Student: The target is a DJ-1/PfpI domain protein from Leptospira interrogans: MVSTYKVLIPLPSVDFDPSETSIPWKILKENGYEVFFATPNGRPGSADFRMLTGKGLGIWKPILIAHKKARTAYNEMISDPNFQSPISYKDLKAENFAGLILPGGHAPGMKEYLESEELQKFVGSFFATGKPVGAICHGVVLAARSKLPGTDRSILYGKKLRLF

The starting minibinder is: DDDDDVYVDGVSYDVDEDDDDDDPNSFLFELYPVENKDGSSIKLRILEGGKRKRYRFRYTDDNEEEVWEKAQELALRFFMEAIEQ

Predicted starting complex, target first:
């Protein structure tokens, strides 16, 4: 029996970038991976509403609205049962996943994700396993705030940090 | 070593292996946009074979979505290969 690899994509409750989550989700799903999500309290997350709809963007709509393919992928992703039943940050266990993807986003709701001590503990423990981690945009900031278990050192201690 | 830096419709790429080659167990990939004096691009940094490689995908307003998708596809391909190894 072939085991399916599991990948985790942690999210804030609101305001994540739809393209930095839905496109990786779609690629992984199309290649036979199981994708799981996490949110602070285990309730389904929602992307930055303005990027999905253009509403409230005014003259900025052509610049800030998510591209059509990303919006289409997002609509598919929210129908995934795993998206509708995310894991609470406190229940995350590194041994349950073969890989970790850290999406970004620019809206204020991202602070919940970037500043979560619970999520930072998990991310640090995941890095300690040596399993693959990918970071998109501001996801690097979450990793920079995370520490290896039992230390005060950032995961990125002694390494160059790329800033945008 | 790495080939095909330019792929599909003139997407160009620079290789920079000596920028951070003592970082073999950090991110498998980092994917981020760059806005600078010379225009817009997407950078993809990948850990491959113990060496850090950097792909740069230049884009315009007309092809940004296609270039972004290609960069994500490449990043995820390396990611999945690392999982299955």
């Amino acid at each position: 029996m072939v085991s399916t690899y599991k990948v985790l994509i942690p999210l804030p409750s609101v305001d994540f970038d739809p393209s930095e989550t839905s496109i990786p989700w779609k690629i992984l799903k199309e290649n036979g991976y199981e994708v799981f999500f996490a949110t602070p309290n285990g309730r389904p997350g929602s992307a930055d509403f303005r990027m999905l709809t253009g509403k409230g963007l005014g003259i900025w709509k052509p610049i800030l609205i998510a591209h059509k393919k990303a919006r289409t992928a997002y609509n598919e992703m929210i129908s995934d049962p795993n998206f509708q039943s995310p894991i609470s940050y406190k229940d995350l266990k590194a041994e349950n996943f073969a890989g970790l993807i850290l999406p970004g986003g620019h809206a204020p709701g991202m602070k919940e994700y970037l500043e979560s001590e619970e999520l930072q503990k998990f991310v640090g423990s995941f890095f300690a396993t040596g399993k693959p981690v990918g970071a998109i945009c501001h996801g690097v900031v979450l990793a920079a705030r995370s520490k290896l278990p039992g230390t005060d050192r950032s995961i990125l201690y002694g390494k160059k940090l790329r800033l945008f | 070593d790495d080939d095909d830096d330019v792929y599909v419709d003139g997407v160009s790429y620079d290789v920079d292996e000596d920028d951070d080659d003592d970082d073999p167990n950090s991110f498998l990939f980092e994917l981020y946009p760059v806005e600078n004096k010379d225009g817009s691009s997407i950078k993809l940094r990948i850990l491959e074979g113990g060496k850090r490689k950097r792909y740069r995908f230049r884009y315009t307003d007309d092809n940004e979505e296609e270039v972004w998708e290609k960069a994500q596809e490449l990043a995820l391909r390396f990611f999945m290969e690392a999982i299955e190894q």

All structures and binding changes here are computed predictions, not laboratory measurements.

How would you describe the impact on binding of changing the binder's Pro33 to Gln, Met80 to Lys and Ile83 to Val?

Tutor: Negative, most likely. Gln33 loses proline's packing on target Cys137 and only grazes Phe164. On the binder's helix, Lys80 gives up target Leu28 and a hydrogen bond to Tyr33, while Val83 no longer reaches Gly99. Lost nonpolar packing may be the cost. The starting design remains our template, the best so far.

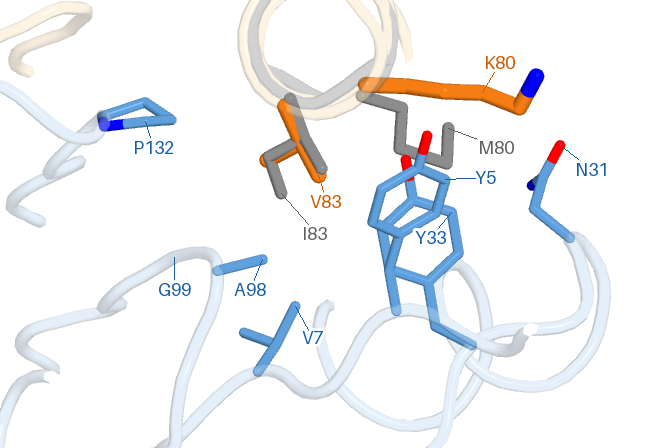
Ile83 to Val and Met80 to Lys near target Tyr33 and Pro132, with old side chains gray, new ones orange and target residues blue. In every panel, a dashed line is a polar contact in that particular model; a bond that most other predictions lack is treated as absent in the text.

Student: Are Asn25 to Leu, Glu69 to Asp and Leu76 to Ile expected to enhance or reduce affinity?

Tutor: They are expected to do neither. Loop residue Leu25 gains target Phe127 and Leu148, Asp69 keeps the salt bridge to target Lys69, and Ile76 adds target Pro24. Binder Glu65 lets go of Lys69, perhaps offsetting those gains.

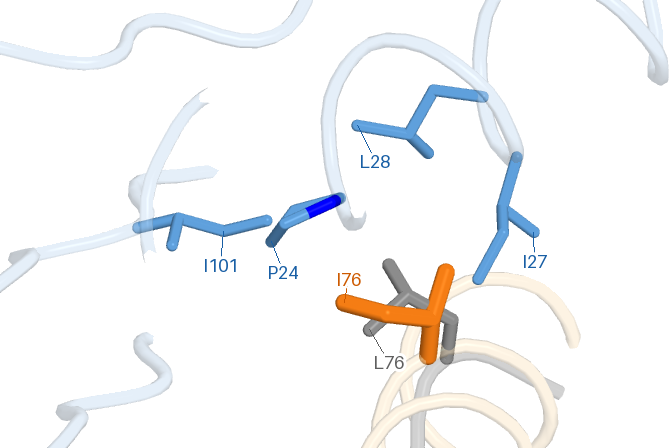
Leu76 to Ile beside target Pro24, Ile27 and Leu28.

Student: Does the binder bind better with Asn25 to Val, Ser26 to Gly and Ile83 to Arg?

Tutor: No, it is predicted to bind worse. The two loop positions make little contact before or after. Arg83 loses target Gly99 and brings a charge against Tyr33, Ala98 and Pro132, a largely nonpolar patch that probably suits isoleucine better.

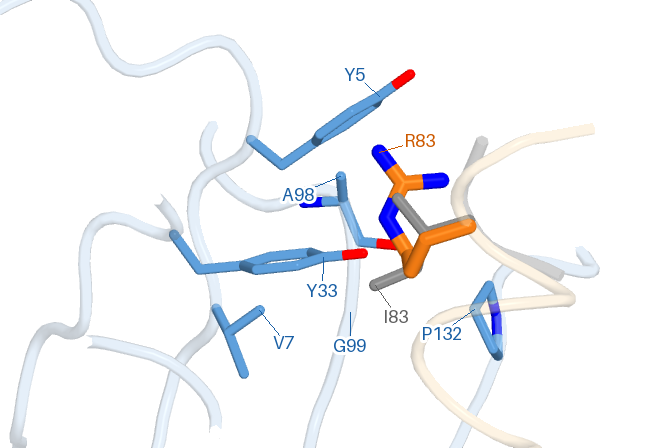
Ile83 to Arg among target Tyr5, Tyr33, Ala98 and Pro132.

Student: Are Arg54 to Ser, Leu76 to Phe and Glu84 to Asp expected to increase affinity?

Tutor: No; little change is expected. Ser54 removes a positive charge near target Arg162, and Phe76 reaches further, to target Pro24, Ile101 and Ile136. Asp84 hydrogen-bonds to target Tyr5 instead of Tyr33. The extra packing brings no net benefit, so the template stays.

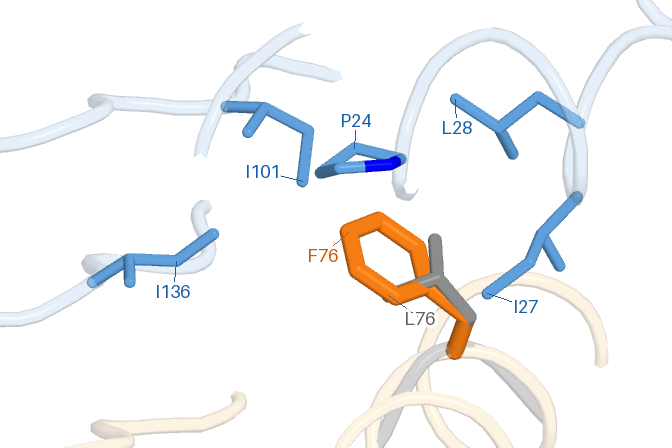
Leu76 to Phe with target Pro24, Ile27, Ile101 and Ile136.

Student: Is the mutant with Ser26 to Lys, Phe29 to Trp and Tyr32 to Gln a stronger or weaker binder than the template?

Tutor: Weaker, by prediction. Binder Phe29 sits in a strand that pairs with a target strand through backbone hydrogen bonds to Val133 and Ala135. Tryptophan adds packing on target Ile101 and Ile136 but loses the Val133 bond, so its bulk may disturb the pairing. Gln32 trades target Phe164 for Val140, and Lys26 stays peripheral.

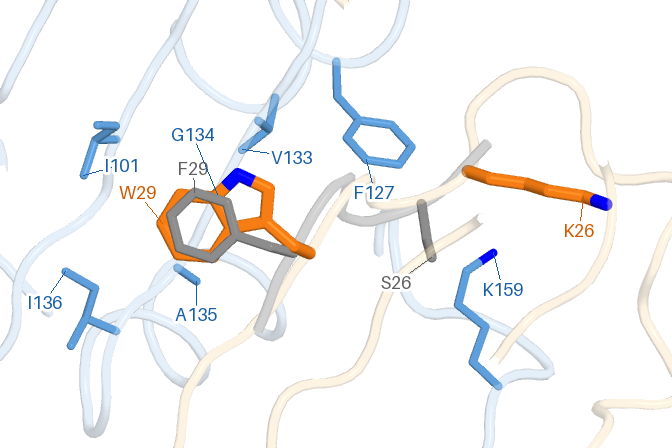
Phe29 to Trp and Ser26 to Lys near target Phe127, Val133 and Ala135.

Student: What happens to affinity when Phe29 to Lys, Glu30 to Leu and Leu76 to Ile are introduced?

Tutor: Predicted affinity falls. Lys29 loses both backbone bonds to the target strand, and the binder shifts. Leu30 only brushes target Ala135, while Ile76 keeps leucine's contacts and adds Pro24. Since Ile76 also appears in a neutral mutant, I suspect the lysine, a charge in nonpolar surroundings.

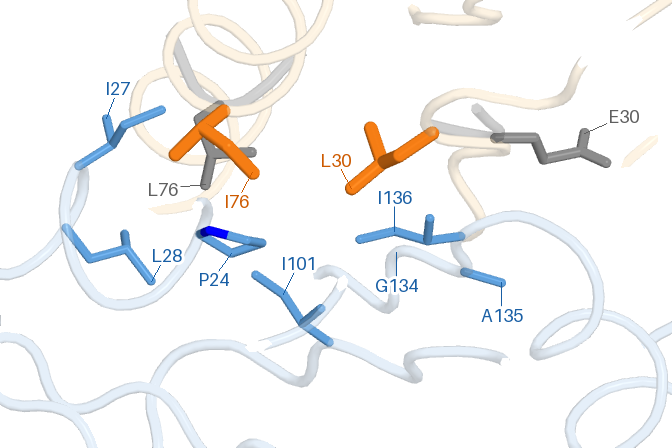
Leu76 to Ile and Glu30 to Leu with target Pro24, Ile27 and Ala135.

Student: How would you describe the impact of Asp18 to Glu, Glu69 to Tyr and Gln72 to Met?

Tutor: Positive, according to the prediction. Glu18, in a loop, gains a salt bridge to target Lys160. Tyr69 gives up the salt bridge to target Lys69 but still lies against it, adding Ile23 and Ile27. Met72 extends from target Ile23 to Glu20 and Pro24. Covering this target helix's nonpolar face plausibly helps, though no change is isolated. This mutant becomes the template.

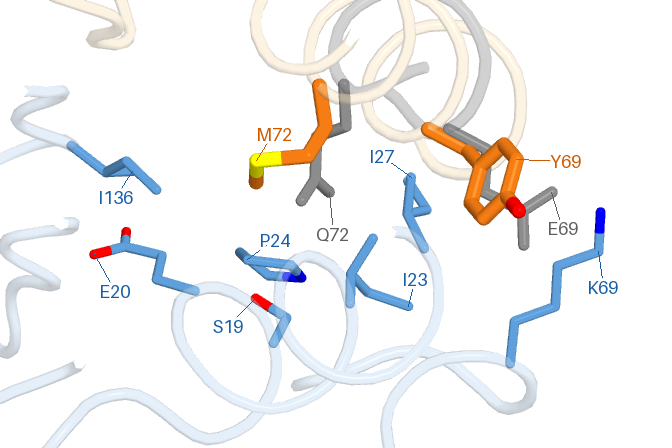
Gln72 to Met and Glu69 to Tyr against target Ile23, Pro24, Ile27 and Lys69.

Student: Are Ser26 to Gly, Tyr32 to His and Glu65 to Asp expected to be affinity-enhancing or affinity-reducing?

Tutor: Neither is expected. Gly26 loosens contact with target Phe127, His32 picks up target Arg162, and Asp65 loses target His67 and the hydrogen bond to Lys69's backbone. Those Glu65 contacts seem dispensable. The template stays.

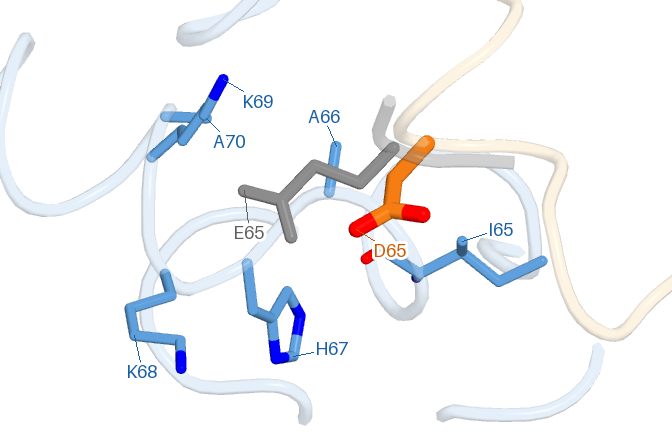
Glu65 to Asp near target His67 and Lys69.

Student: Does the binder bind better with Leu28 to Ala, Leu76 to Val and Ile83 to Leu?

Tutor: No, modelled binding is worse. In the pairing strand, Ala28 scarcely reaches target Val133, where leucine packs. Leu83 loses target Tyr5, whereas Val76 keeps target Pro24 and Ile27 and adds the target's Leu28. The losses at binder positions 28 and 83 look the likelier causes.

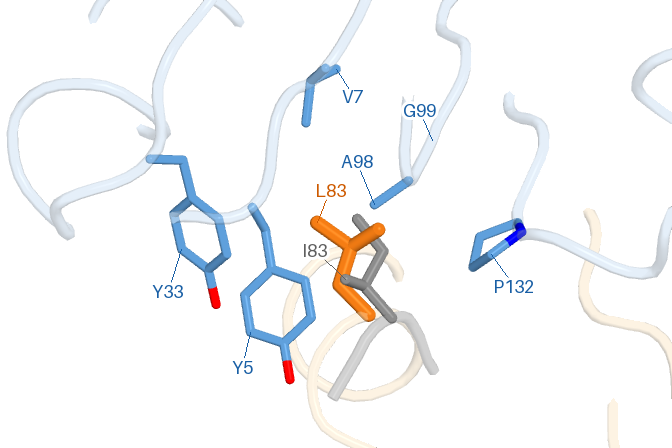
Ile83 to Leu among target Tyr5, Tyr33 and Pro132.

Student: Are Asp22 to Lys, Glu64 to Met and Leu76 to Val expected to increase affinity?

Tutor: No; about the same affinity is expected. Position 22 has no lasting target contact either way, and Met64 only skims target Ile63 and His67. Val76 packs as in the previous mutant, which supports blaming the other changes there. Nothing is carried forward.

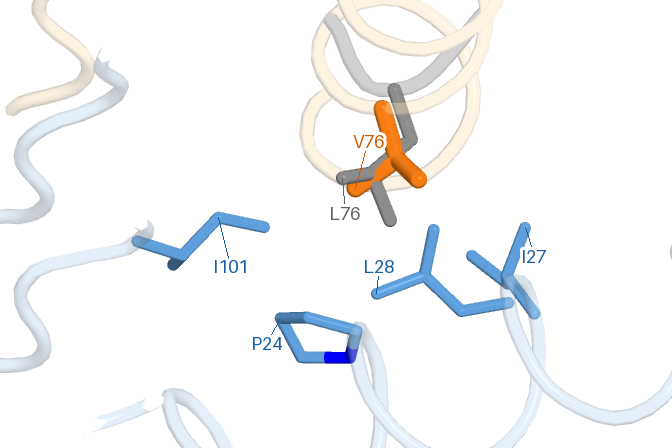
Leu76 to Val beside target Pro24, Ile27 and Leu28.

Student: Is the mutant with Glu18 to Gly, Phe27 to Trp and Glu65 to Asp stronger or weaker than the template?

Tutor: Neither; it is predicted to be on par. Trp27 preserves the packing on target Pro132 and the backbone bond to Val133, while Asp65 keeps only target His67. Gly18 drops the salt bridge to target Lys160, suggesting that the earlier gain owes more to Tyr69 and Met72. The template stays.

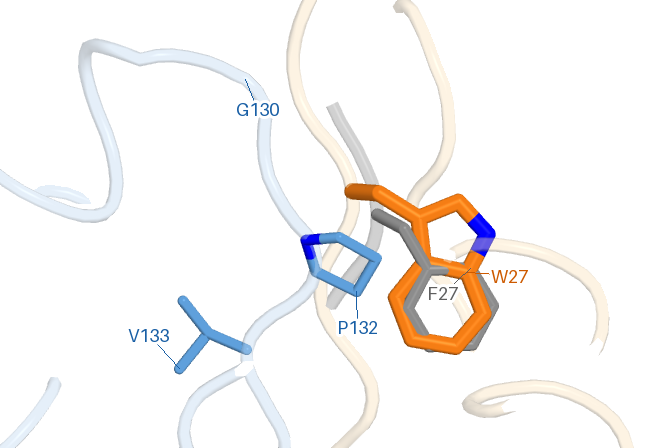
Phe27 to Trp next to target Gly130, Pro132 and Val133.

Student: What happens to affinity with Asp22 to Ser, Phe29 to Leu and Phe79 to Ile?

Tutor: Computed affinity falls. Binder Phe79 fills a pocket lined by target Val7, Leu28, Gly99, Leu100, Ile101, Pro132 and Val133; isoleucine reaches only Ile101 and Pro132. Leu29 keeps its backbone bonds but loses target Ile101 and Ile136. Ser22 gains target Lys159, apparently too little to make up for the missing rings.

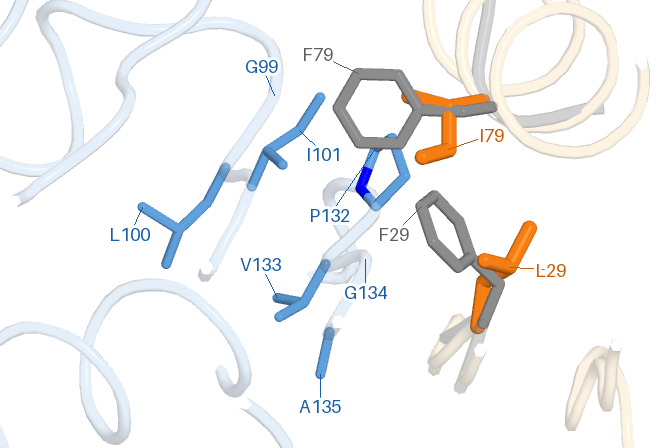
Phe79 to Ile and Phe29 to Leu with target Ile101, Pro132 and Val133.

Student: How would you describe the impact of Leu28 to Val, Leu31 to Ala and Leu76 to Glu?

Tutor: Most likely negative, the prediction says. Val28 packs against target Pro132 and bonds to Val133's backbone, and Ala31 retains its backbone bonds to target Ala135 and Cys137. Glu76 still meets target Pro24 and Ile27. Contacts alone explain little here, but a carboxylate on that nonpolar surface may be costly.

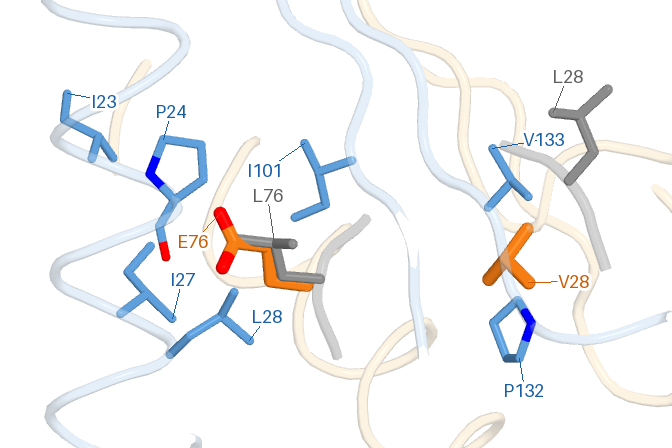
Leu76 to Glu and Leu28 to Val near target Pro24, Ile27, Pro132 and Val133.

Student: Are Phe27 to His, Met72 to Leu and Glu84 to Met expected to enhance or reduce affinity?

Tutor: They are expected to reduce it. His27 keeps phenylalanine's contacts and adds a hydrogen bond to target Gly130's backbone. However, Leu72 loses target Glu20, and both Met84 and the binder's Met80 lack the template's hydrogen bonds to target Tyr33. Any of the changes could contribute.

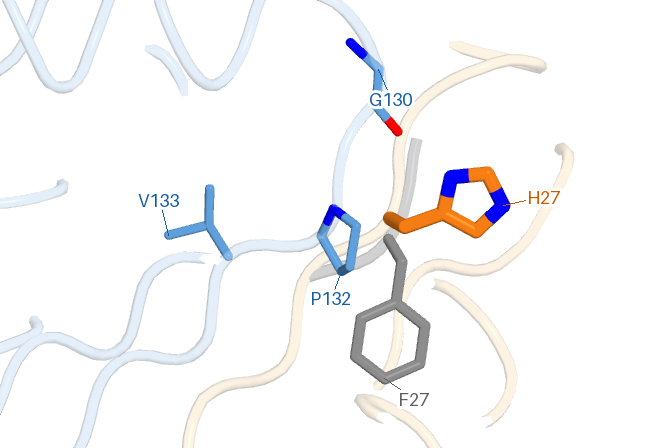
Phe27 to His next to target Gly130, Pro132 and Val133.

Student: Does the binder bind better with Glu30 to Leu, Ser41 to Tyr and Glu65 to Trp?

Tutor: Yes, it is predicted to bind better. Leu30 keeps target Val140 and adds Leu156, nonpolar partners that should suit it better than glutamate; unlike in its earlier appearance, binder Phe29 is intact. Trp65 trades a hydrogen bond for packing across target Ile23, His67, Lys69 and Ala70. Tyr41 makes no lasting contact. The binder shifts, setting its Trp68 against target Ser19, Glu20 and Ile23. This is the new template.

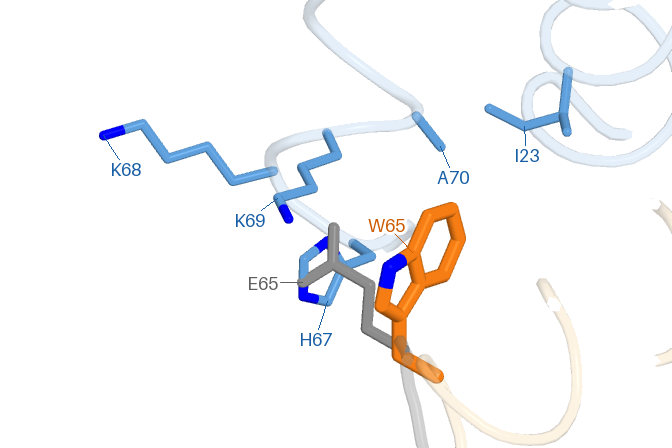
Glu65 to Trp against target Ile23, His67, Lys69 and Ala70.

Student: Are Asp5 to Val, Trp65 to Ala and Trp68 to Met expected to increase affinity?

Tutor: No; no real change is expected. Val5 loses a faint contact with target Arg162, Ala65 retains only target His67, and Met68 leaves the target helix. The contacts don't explain why this costs so little. Neither tryptophan seems essential, so the previous gain may owe more to Leu30 or to removing Glu65's charge.

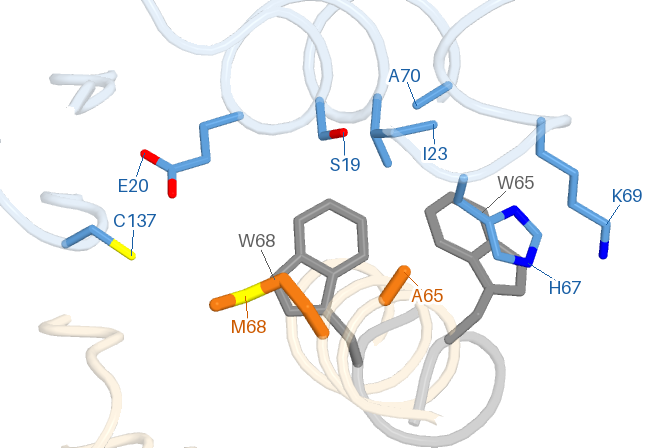
Trp65 to Ala and Trp68 to Met near target Ser19, Ile23 and His67.

Student: Which design comes out best overall?

Tutor: The current template, predicted to bind better than the start and with a confidently modelled interface. It carries Asp18 to Glu, Glu30 to Leu, Ser41 to Tyr, Glu65 to Trp, Glu69 to Tyr and Gln72 to Met: DDDDDVYVDGVSYDVDEEDDDDDPNSFLFLLYPVENKDGSYIKLRILEGGKRKRYRFRYTDDNEWEVWYKAMELALRFFMEAIEQ

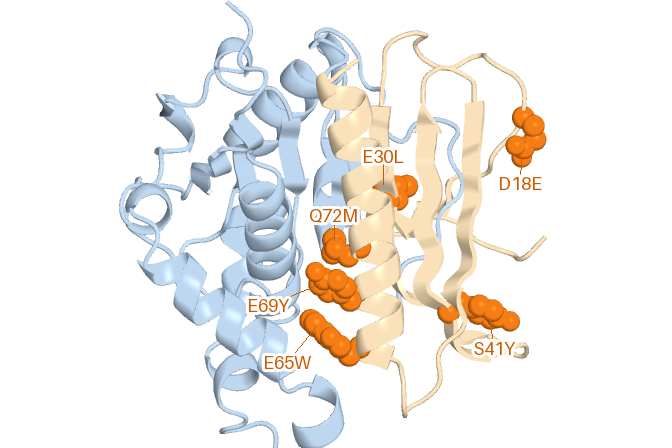
The final complex, with the target pale blue, the binder pale orange and side chains that differ from the start as orange spheres.

Student: So what does this target want from a binder?

Tutor: The predictions favor a paired strand and a helix with a nonpolar face, though grouped changes make each residue's role an inference. Binder positions 27, 29 and 31 supply backbone bonds to target Val133, Ala135 and Cys137. That strand does best with phenylalanine at 29, leucines at 28 and 30, and phenylalanine or tryptophan at 27.

On the binder's helix, they favor Phe79 in the pocket around target Ile101, Tyr69 and Met72 over target Ile23, Pro24 and Ile27, and Met80 and Ile83 beside target Tyr33. Position 76 accepts several nonpolar sizes, while the salt bridge from 18 and the tryptophans at 65 and 68 appear optional.

They disfavor mutants that put charge at binder positions 29, 76, 80 or 83, shrink the side chain at 79, or loosen the strand pairing.